# Tuning a minibinder against a tRNA-specific adenosine deaminase

The target, a tRNA-specific adenosine deaminase from Bacteroidota: MLHTYDETYYMKIAIEEAKKAFNIGEIPVGAVIETKGKIIAKAYNQCETLNDVTAHAEMIAFSIASEYLGSKNLKDCNLYVTLEPCSMCAGASYWTKLNKITYGVACKKTGFTKISKSLTHPKTKIVGNVLEKDCLNLLKKFFKSKR

The starting binder, 92 residues long: GKEEIEFLKDVRDYYRKMIRKLRRMIRRYKRKLRIVLAELREAGYKSKYLQRKAKRLRRDIRNYKGRLIEYKFQLKQTKKALKAAEAAEAAN

In silico complex, binder last:
């Protein structure tokens, strides 16, 4: 029997992934992908580690989820990410047919919602501001550390 | 608000520091490459070891330059967001 958890449960796990990025000097963004209550991907930002400007937490999570399912189609999957996706990650989600994107803190600088609502697939649900303060505080701590 | 402005200033300062670090790294690697190329000229371009070392240094320089371009873009976007936040605060 699958237990149904709310968005805060999965976002807490995404925050723990973000802390992994923090600990290795990466901008602390974490992502979780879940389907029918089961977590099938956990990832964190690794742009510096992998020397890849596209190695955002979301992009890595999509690859892990696709490999787990043996499918490029993620229509029954939900993404939980600590920072509002940029246009690249939002556009990538379009191709996966992702059911839902839940994000923690809005990104006024490069967030997809300030660029275009049509970047995500029309059927993808968007939920923001889940554990917003916790997600924001982790980012504030990182940038103040001045690594 | 004021909290948003302080956060954006911290982000700006972070990218400024990273850009300075990358510029220093690029200069350092370019000096290393010049030394290796001079050694390679003296060896008549026959040393496989020096050829591989030069290739790795060129790759690393290219990668650091790519990171520099990205961080300059991020700094520019942060400055835009900061100006907008400051203008909104002044209007209140």
């Amino acid at each position: 029997m699958l237990h149904t958890y709310d968005e805060t449960y999965y976002m807490k796990i995404a925050i723990e992934e973000a802390k992994k990025a923090f600990n290795i000097g990466e901008i602390p963004v974490g992502a979780v992908i879940e389907t029918k209550g089961k977590i099938i991907a956990k990832a964190y930002n690794q742009c510096e580690t992998l020397n890849d400007v596209t190695a955002h937490a979301e992009m890595i999570a999509f690859s892990i989820a696709s490999e787990y399912l043996g499918s490029k189609n993620l229509k029954d999957c939900n993404l939980y990410v600590t920072l509002e996706p940029c246009s690249m990650c939002a556009g990538a989600s379009y191709w996966t047919k992702l059911n839902k994107i839940t994000y923690g803190v809005a990104c006024k600088k490069t967030g997809f919602t300030k660029i275009s609502k049509s970047l995500t697939h029309p059927k993808t649900k968007i939920v923001g501001n889940v554990l917003e303060k916790d997600c924001l505080n982790l980012l504030k701590k990182f940038f103040k550390s001045k690594r | 608000g004021k909290e948003e402005i302080e956060f954006l200033k911290d982000v700006r300062d972070y990218y400024r520091k990273m850009i300075r670090k990358l510029r220093r790294m690029i200069r350092r690697y370019k000096r290393k490459l010049r030394i290796v190329l001079a050694e390679l000229r003296e060896a008549g371009y026959k040393s496989k070891y020096l050829q591989r070392k030069a290739k790795r240094l060129r790759r690393d320089i290219r990668n650091y330059k790519g990171r520099l371009i990205e961080y300059k873009f991020q700094l520019k976007q942060t400055k835009k967001a900061l100006k907008a936040a400051e203008a909104a605060e002044a209007a209140n």

Binder helix 1 initially lays F7, V11 and Y14 along a hydrophobic target patch formed by L139, F142 and F143. Binder helix 2 meets a more polar surface, including target E48, N51 and K109.

Every structure and outcome here is a computer prediction, with nothing measured at the bench. Each round makes substitutions in the reference, meaning the best binder so far.

## 1. R28→L

Does the R28→L variant hold onto the target as well as before?

Result: Yes, just as well, by prediction. Neither arginine nor leucine at this helix 1 position keeps contact with the target, which likely explains why the charge is dispensable. The starting design remains the reference.

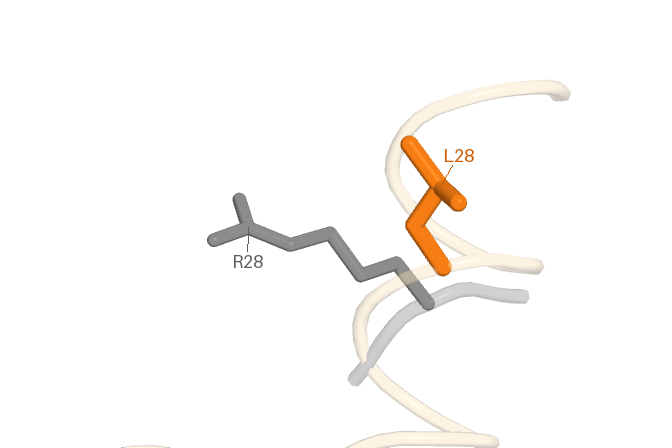
R28→L, with the old side chain gray and the new one orange; target residues, blue in these close-ups, are too distant to appear. These views use one predicted model apiece and draw its polar contacts as dashes; only those that persist from model to model count as bonds in the text.

## 2. D10→E

After D10→E, does the binder bind more or less avidly?

Result: Apparently neither; predicted binding is about the same. In helix 1, D10 rests against target F143. The longer glutamate instead reaches K144 and forms a salt bridge with R147, while binder E4 stops packing against target K108. Gains and losses may cancel, and D10 stays.

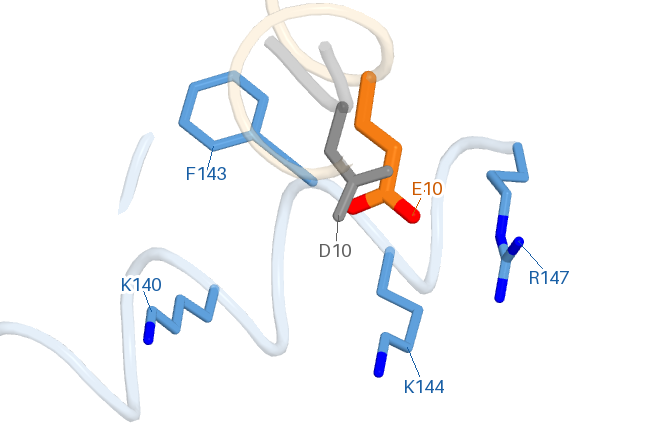
D10→E beside target K140, F143, K144 and R147.

## 3. Q74→E

Is Q74→E likely to make the binder stickier?

Result: No, it is predicted to be about as sticky. The helix 2 hydrogen bond to target K109 becomes a salt bridge, but binder E70 now sits near the like-charged target E48. That repulsion may offset any gain, and exposed salt bridges often add little anyway. Q74 stays.

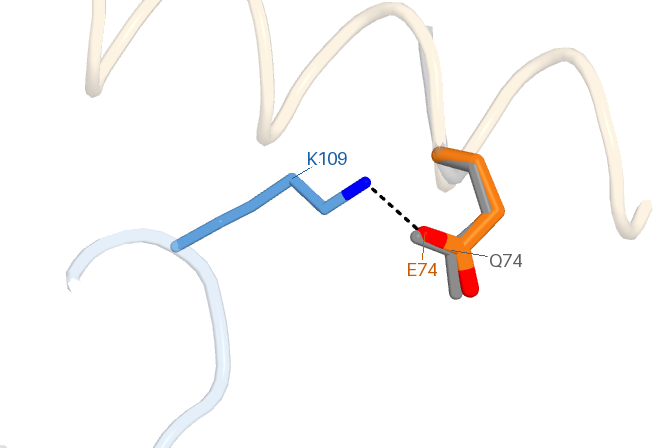
Q74→E beside target K109.

## 4. D10→E/Y14→L/E70→R

If the reference acquires D10→E/Y14→L/E70→R, which way does binding move?

Result: Far downward, the prediction says. No reliable bound arrangement emerges, so there are no new contacts to read. D10→E was tolerated alone, which points toward the other substitutions. Leucine may cover target F142 and F143 less well than Y14 does, and position 70, grazing target V53, reverses its charge. Their effects cannot be separated, and all are dropped.

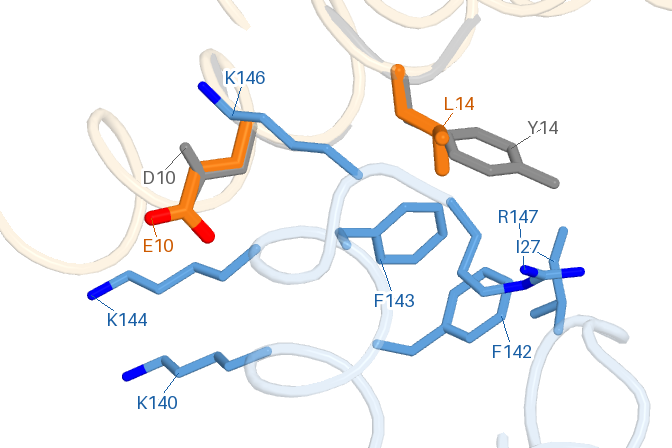
Y14→L and D10→E, laid onto the earlier design's pose near target F142, F143 and R147.

## 5. K17→V

Should we expect K17→V to bind worse than the reference?

Result: No, it should bind about the same. K17, in helix 1, only brushes target K146 and R147, and valine only brushes K146. There seems little to lose here, and the reference stands.

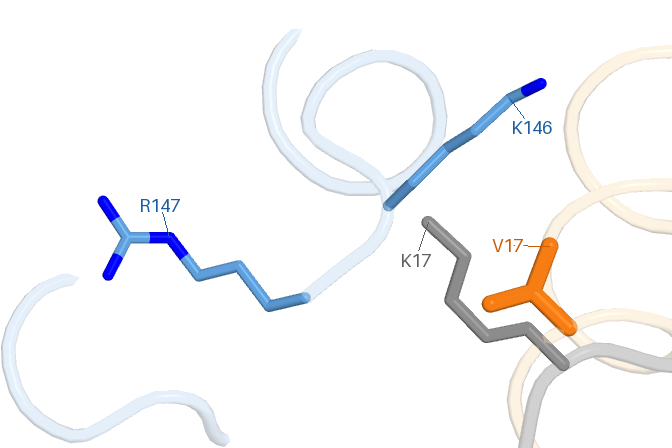
K17→V near target K146 and R147.

## 6. K17→L

Does the K17→L variant keep its grip on the target?

Result: Yes, the modelled grip is much the same. Leucine reaches farther than valine and lies against target R147, which also pairs with binder D10. Contacts with this charged end of the target chain appear to be worth little, so K17 stays.

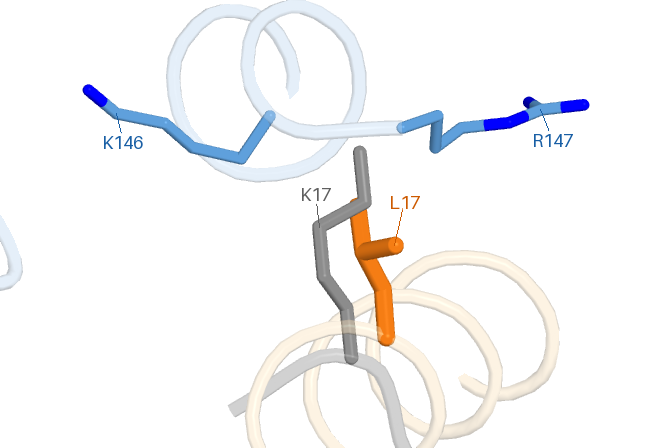
K17→L near target K146 and R147.

## 7. R67→F/Y71→F/Q77→N

With R67→F/Y71→F/Q77→N in helix 2, is binding more or less avid?

Result: Neither, as far as the prediction shows. R67 gives up its salt bridge to target E48 and hydrogen bond to N51, but phenylalanine spreads across C47, N51, D52 and V53. F71 lacks the hydroxyl that bonded to E48, and the shorter N77 leaves target K109. Meanwhile, binder E6 and D10 pair with target R147, and binder Y14 bonds to E48. Broad packing and these new links may compensate for the losses. The set is not kept.

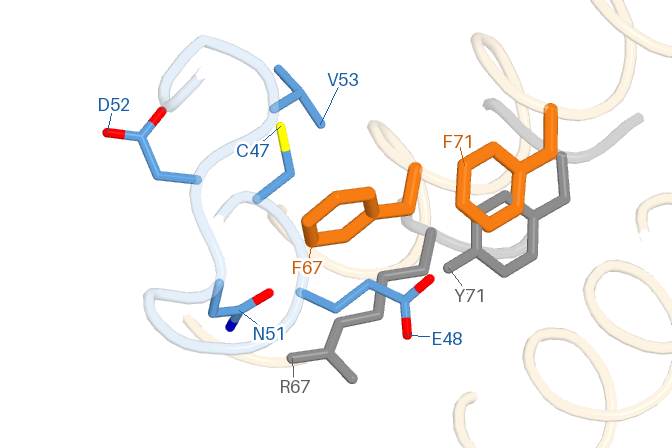
R67→F and Y71→F beside target C47, E48, N51, D52 and V53.

## 8. Y14→F

Is Y14→F likely to make the binder stickier?

Result: Yes, it is predicted to be stickier. Without the hydroxyl, the ring keeps target F142 and F143 and adds I27 and K146. Binder Y15 also reaches I27, and D10 pairs with target R147, though binder E4 and Q74 lose some contact. The ring plausibly settles more fully into the hydrophobic patch in this design. This variant becomes the reference.

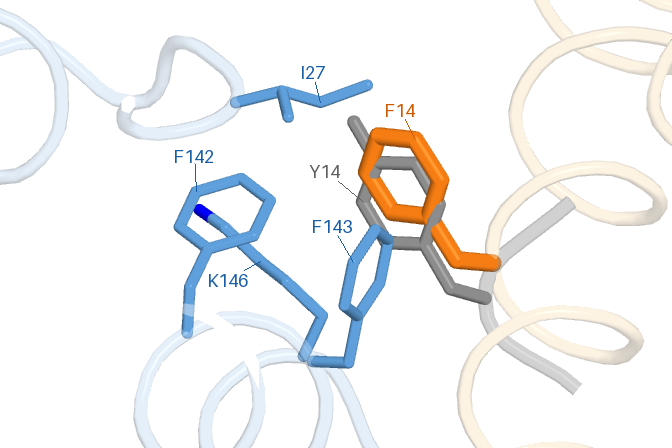
Y14→F among target I27, F142, F143 and K146.

## 9. D10→E/K17→R/D60→P

Suppose the reference takes on D10→E/K17→R/D60→P: where does binding go?

Result: Downward, according to the prediction. E10 leaves target F143 and R147 for K144, and R17 shifts its hydrogen bonding from the target backbone at K146 to F143 and S145. P60 loses a faint contact with target N51, while binder F14 and Y15 slip off I27. Proline lacks a backbone NH and may distort helix 2, but this round cannot isolate its effect. None is kept.

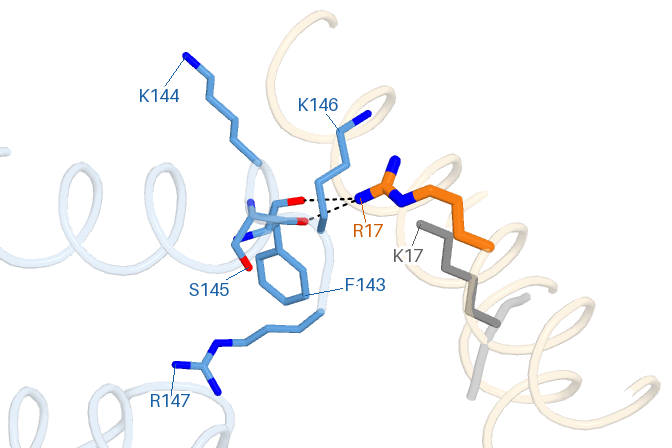
K17→R near target residues F143 through R147.

## 10. R67→N

Would R67→N be expected to bind worse than the reference?

Result: Yes, predicted binding is far worse. Asparagine still hydrogen-bonds to target N51 but loses the salt bridge with E48 and the packing against E48, N51 and V53. Since phenylalanine was tolerated here alongside other changes, the likely lesson is that this position needs a large side chain to cover the surface. R67 stays.

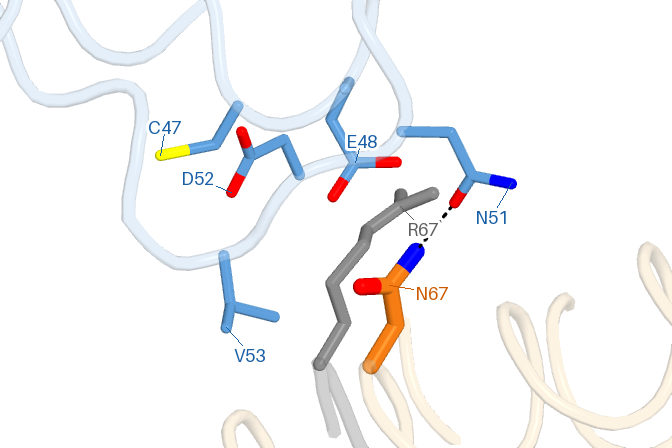
R67→N beside target E48, N51 and V53.

## 11. N63→G

Does the N63→G variant hold on as well as the reference?

Result: Yes, and it is predicted to hold on better. N63 lies against target N51 and bonds to its backbone. Glycine gives that up, but the binder backbone at D60 and Y64 now hydrogen-bonds to N51. Removing the side chain seems to let N51 nestle against helix 2. G63 joins F14 in the reference.

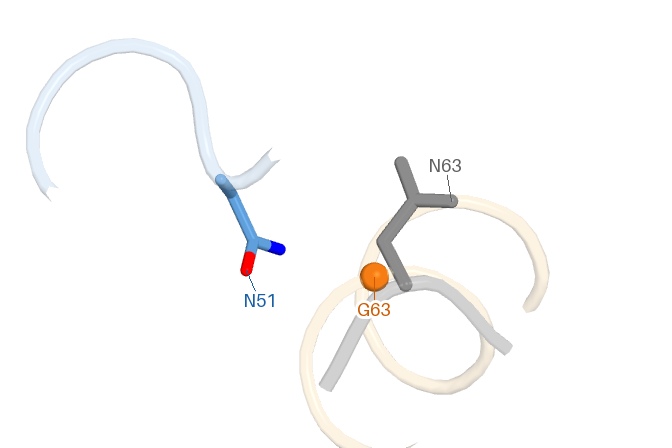
N63→G next to target N51.

## 12. Y15→D/E70→T/F73→L

After Y15→D/E70→T/F73→L, does the binder bind more or less avidly?

Result: Less avidly, the prediction suggests. D15 loses the tyrosine's contact with target I27, and L73 loses the phenylalanine's contact with target T110. T70 still meets target V53. Shrinking aromatic side chains on both helices may cost useful packing, though no single substitution can be blamed. The reference stands.

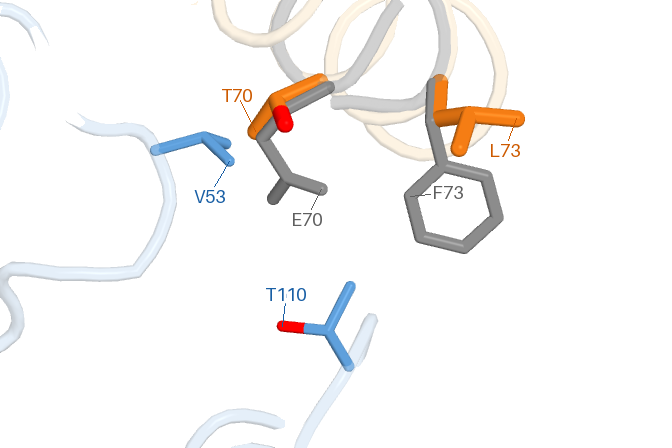
E70→T and F73→L near target V53 and T110.

## 13. E70→L

Is E70→L likely to give a stickier binder?

Result: No, it is predicted to be less sticky. Leucine looks a natural partner for target V53, but glutamate already packs there, and the hydrogen bond from the binder's Y64 backbone to target N51 disappears. A branched side chain may nudge the helix, though the contacts only partly explain the loss. E70 stays.

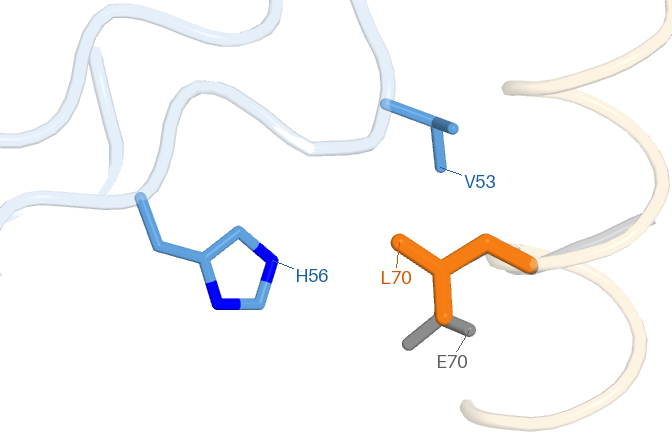
E70→L near target V53 and H56.

## 14. F7→L

If F7→L enters the reference, which way does binding move?

Result: Probably nowhere; the prediction stays flat. Leucine in helix 1 loses target L139 but keeps K140 and F143. A smaller hydrophobic side chain apparently suffices, but brings no advantage, so F7 stays.

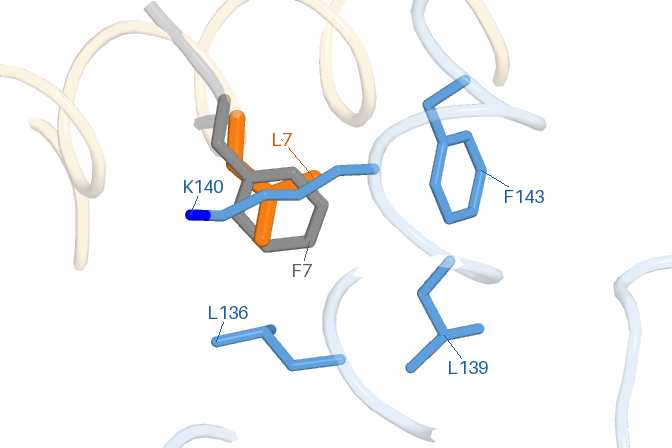
F7→L beside target L136, L139, K140 and F143.

## 15. D10→Q/F14→W/F73→V

Should D10→Q/F14→W/F73→V bind worse than the reference?

Result: Yes, far worse by prediction, with no dependable docking to inspect. Glutamine removes the charge that paired with target R147, tryptophan may crowd the space among I27, F142 and F143, and valine may fall short of T110. Any of these could contribute, and all are discarded.

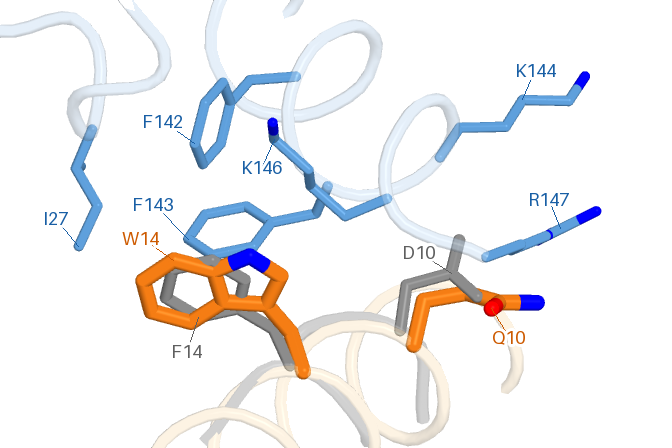
F14→W and D10→Q, laid onto the earlier design's pose near target I27, F142, F143 and R147.

## 16. F14→Y/G66→A/Q77→M

Does the F14→Y/G66→A/Q77→M variant still hold onto the target as well?

Result: Yes, and even better in the prediction. The restored tyrosine keeps the phenylalanine's contacts with target I27, F142, F143 and K146, so that fit does not require losing the hydroxyl. In helix 2, A66 adds a methyl group against target V53, which glycine only skimmed, and M77 keeps T110 while leaving K109. Binder M18 also gains contact with target E48. Improved packing is a plausible cause, but the credit belongs to the set, which is kept.

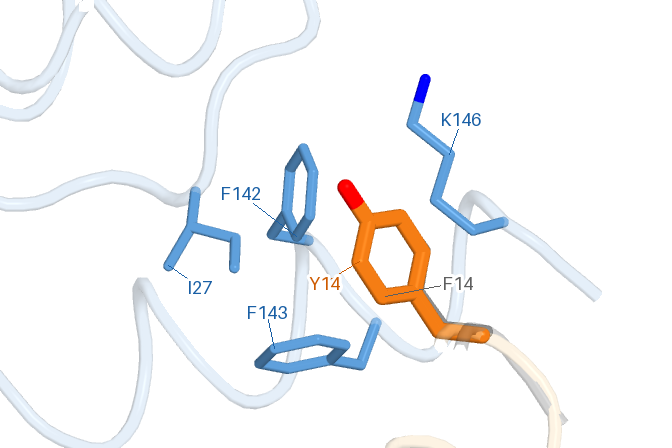
F14→Y among target I27, F142, F143 and K146.

## What this target wants

The best design comes from round 16 and is predicted to bind far better than the start, with a confidently modelled interface. Its net substitutions are N63→G/G66→A/Q77→M.

Its sequence: GKEEIEFLKDVRDYYRKMIRKLRRMIRRYKRKLRIVLAELREAGYKSKYLQRKAKRLRRDIRGYKARLIEYKFQLKMTKKALKAAEAAEAAN

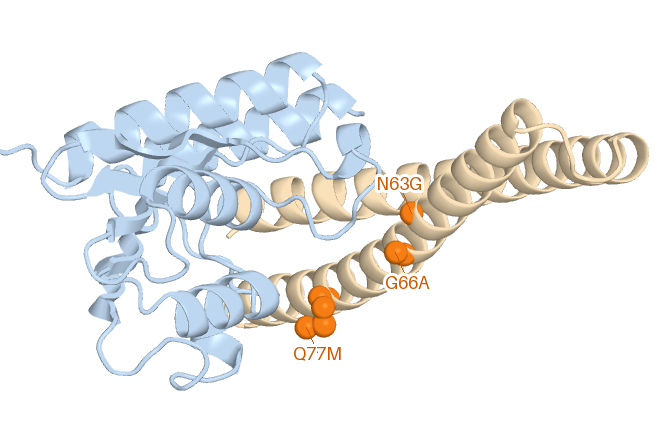
The final complex, with the target pale blue, the binder pale orange and side chains that differ from the start as orange spheres.

On binder helix 1, the predictions favor hydrophobic side chains at 7 and 11 against target F143, and phenylalanine or tyrosine at 14 among I27, F142 and F143. Position 7 also accepts leucine, while 17 and 28 tolerate the hydrophobic replacements tried singly.

On helix 2, they favor a large side chain at 67 spanning target E48, N51 and V53, glycine at 63 to make room for N51, and glutamate over leucine at 70. Alanine at 66 and methionine at 77 are supported only as part of a set.

The clearest thing to avoid is a short polar residue at 67. Leucine or tryptophan at 14, proline at 60 and smaller residues at 15 or 73 also warrant caution, though each appeared only in combinations predicted to bind worse.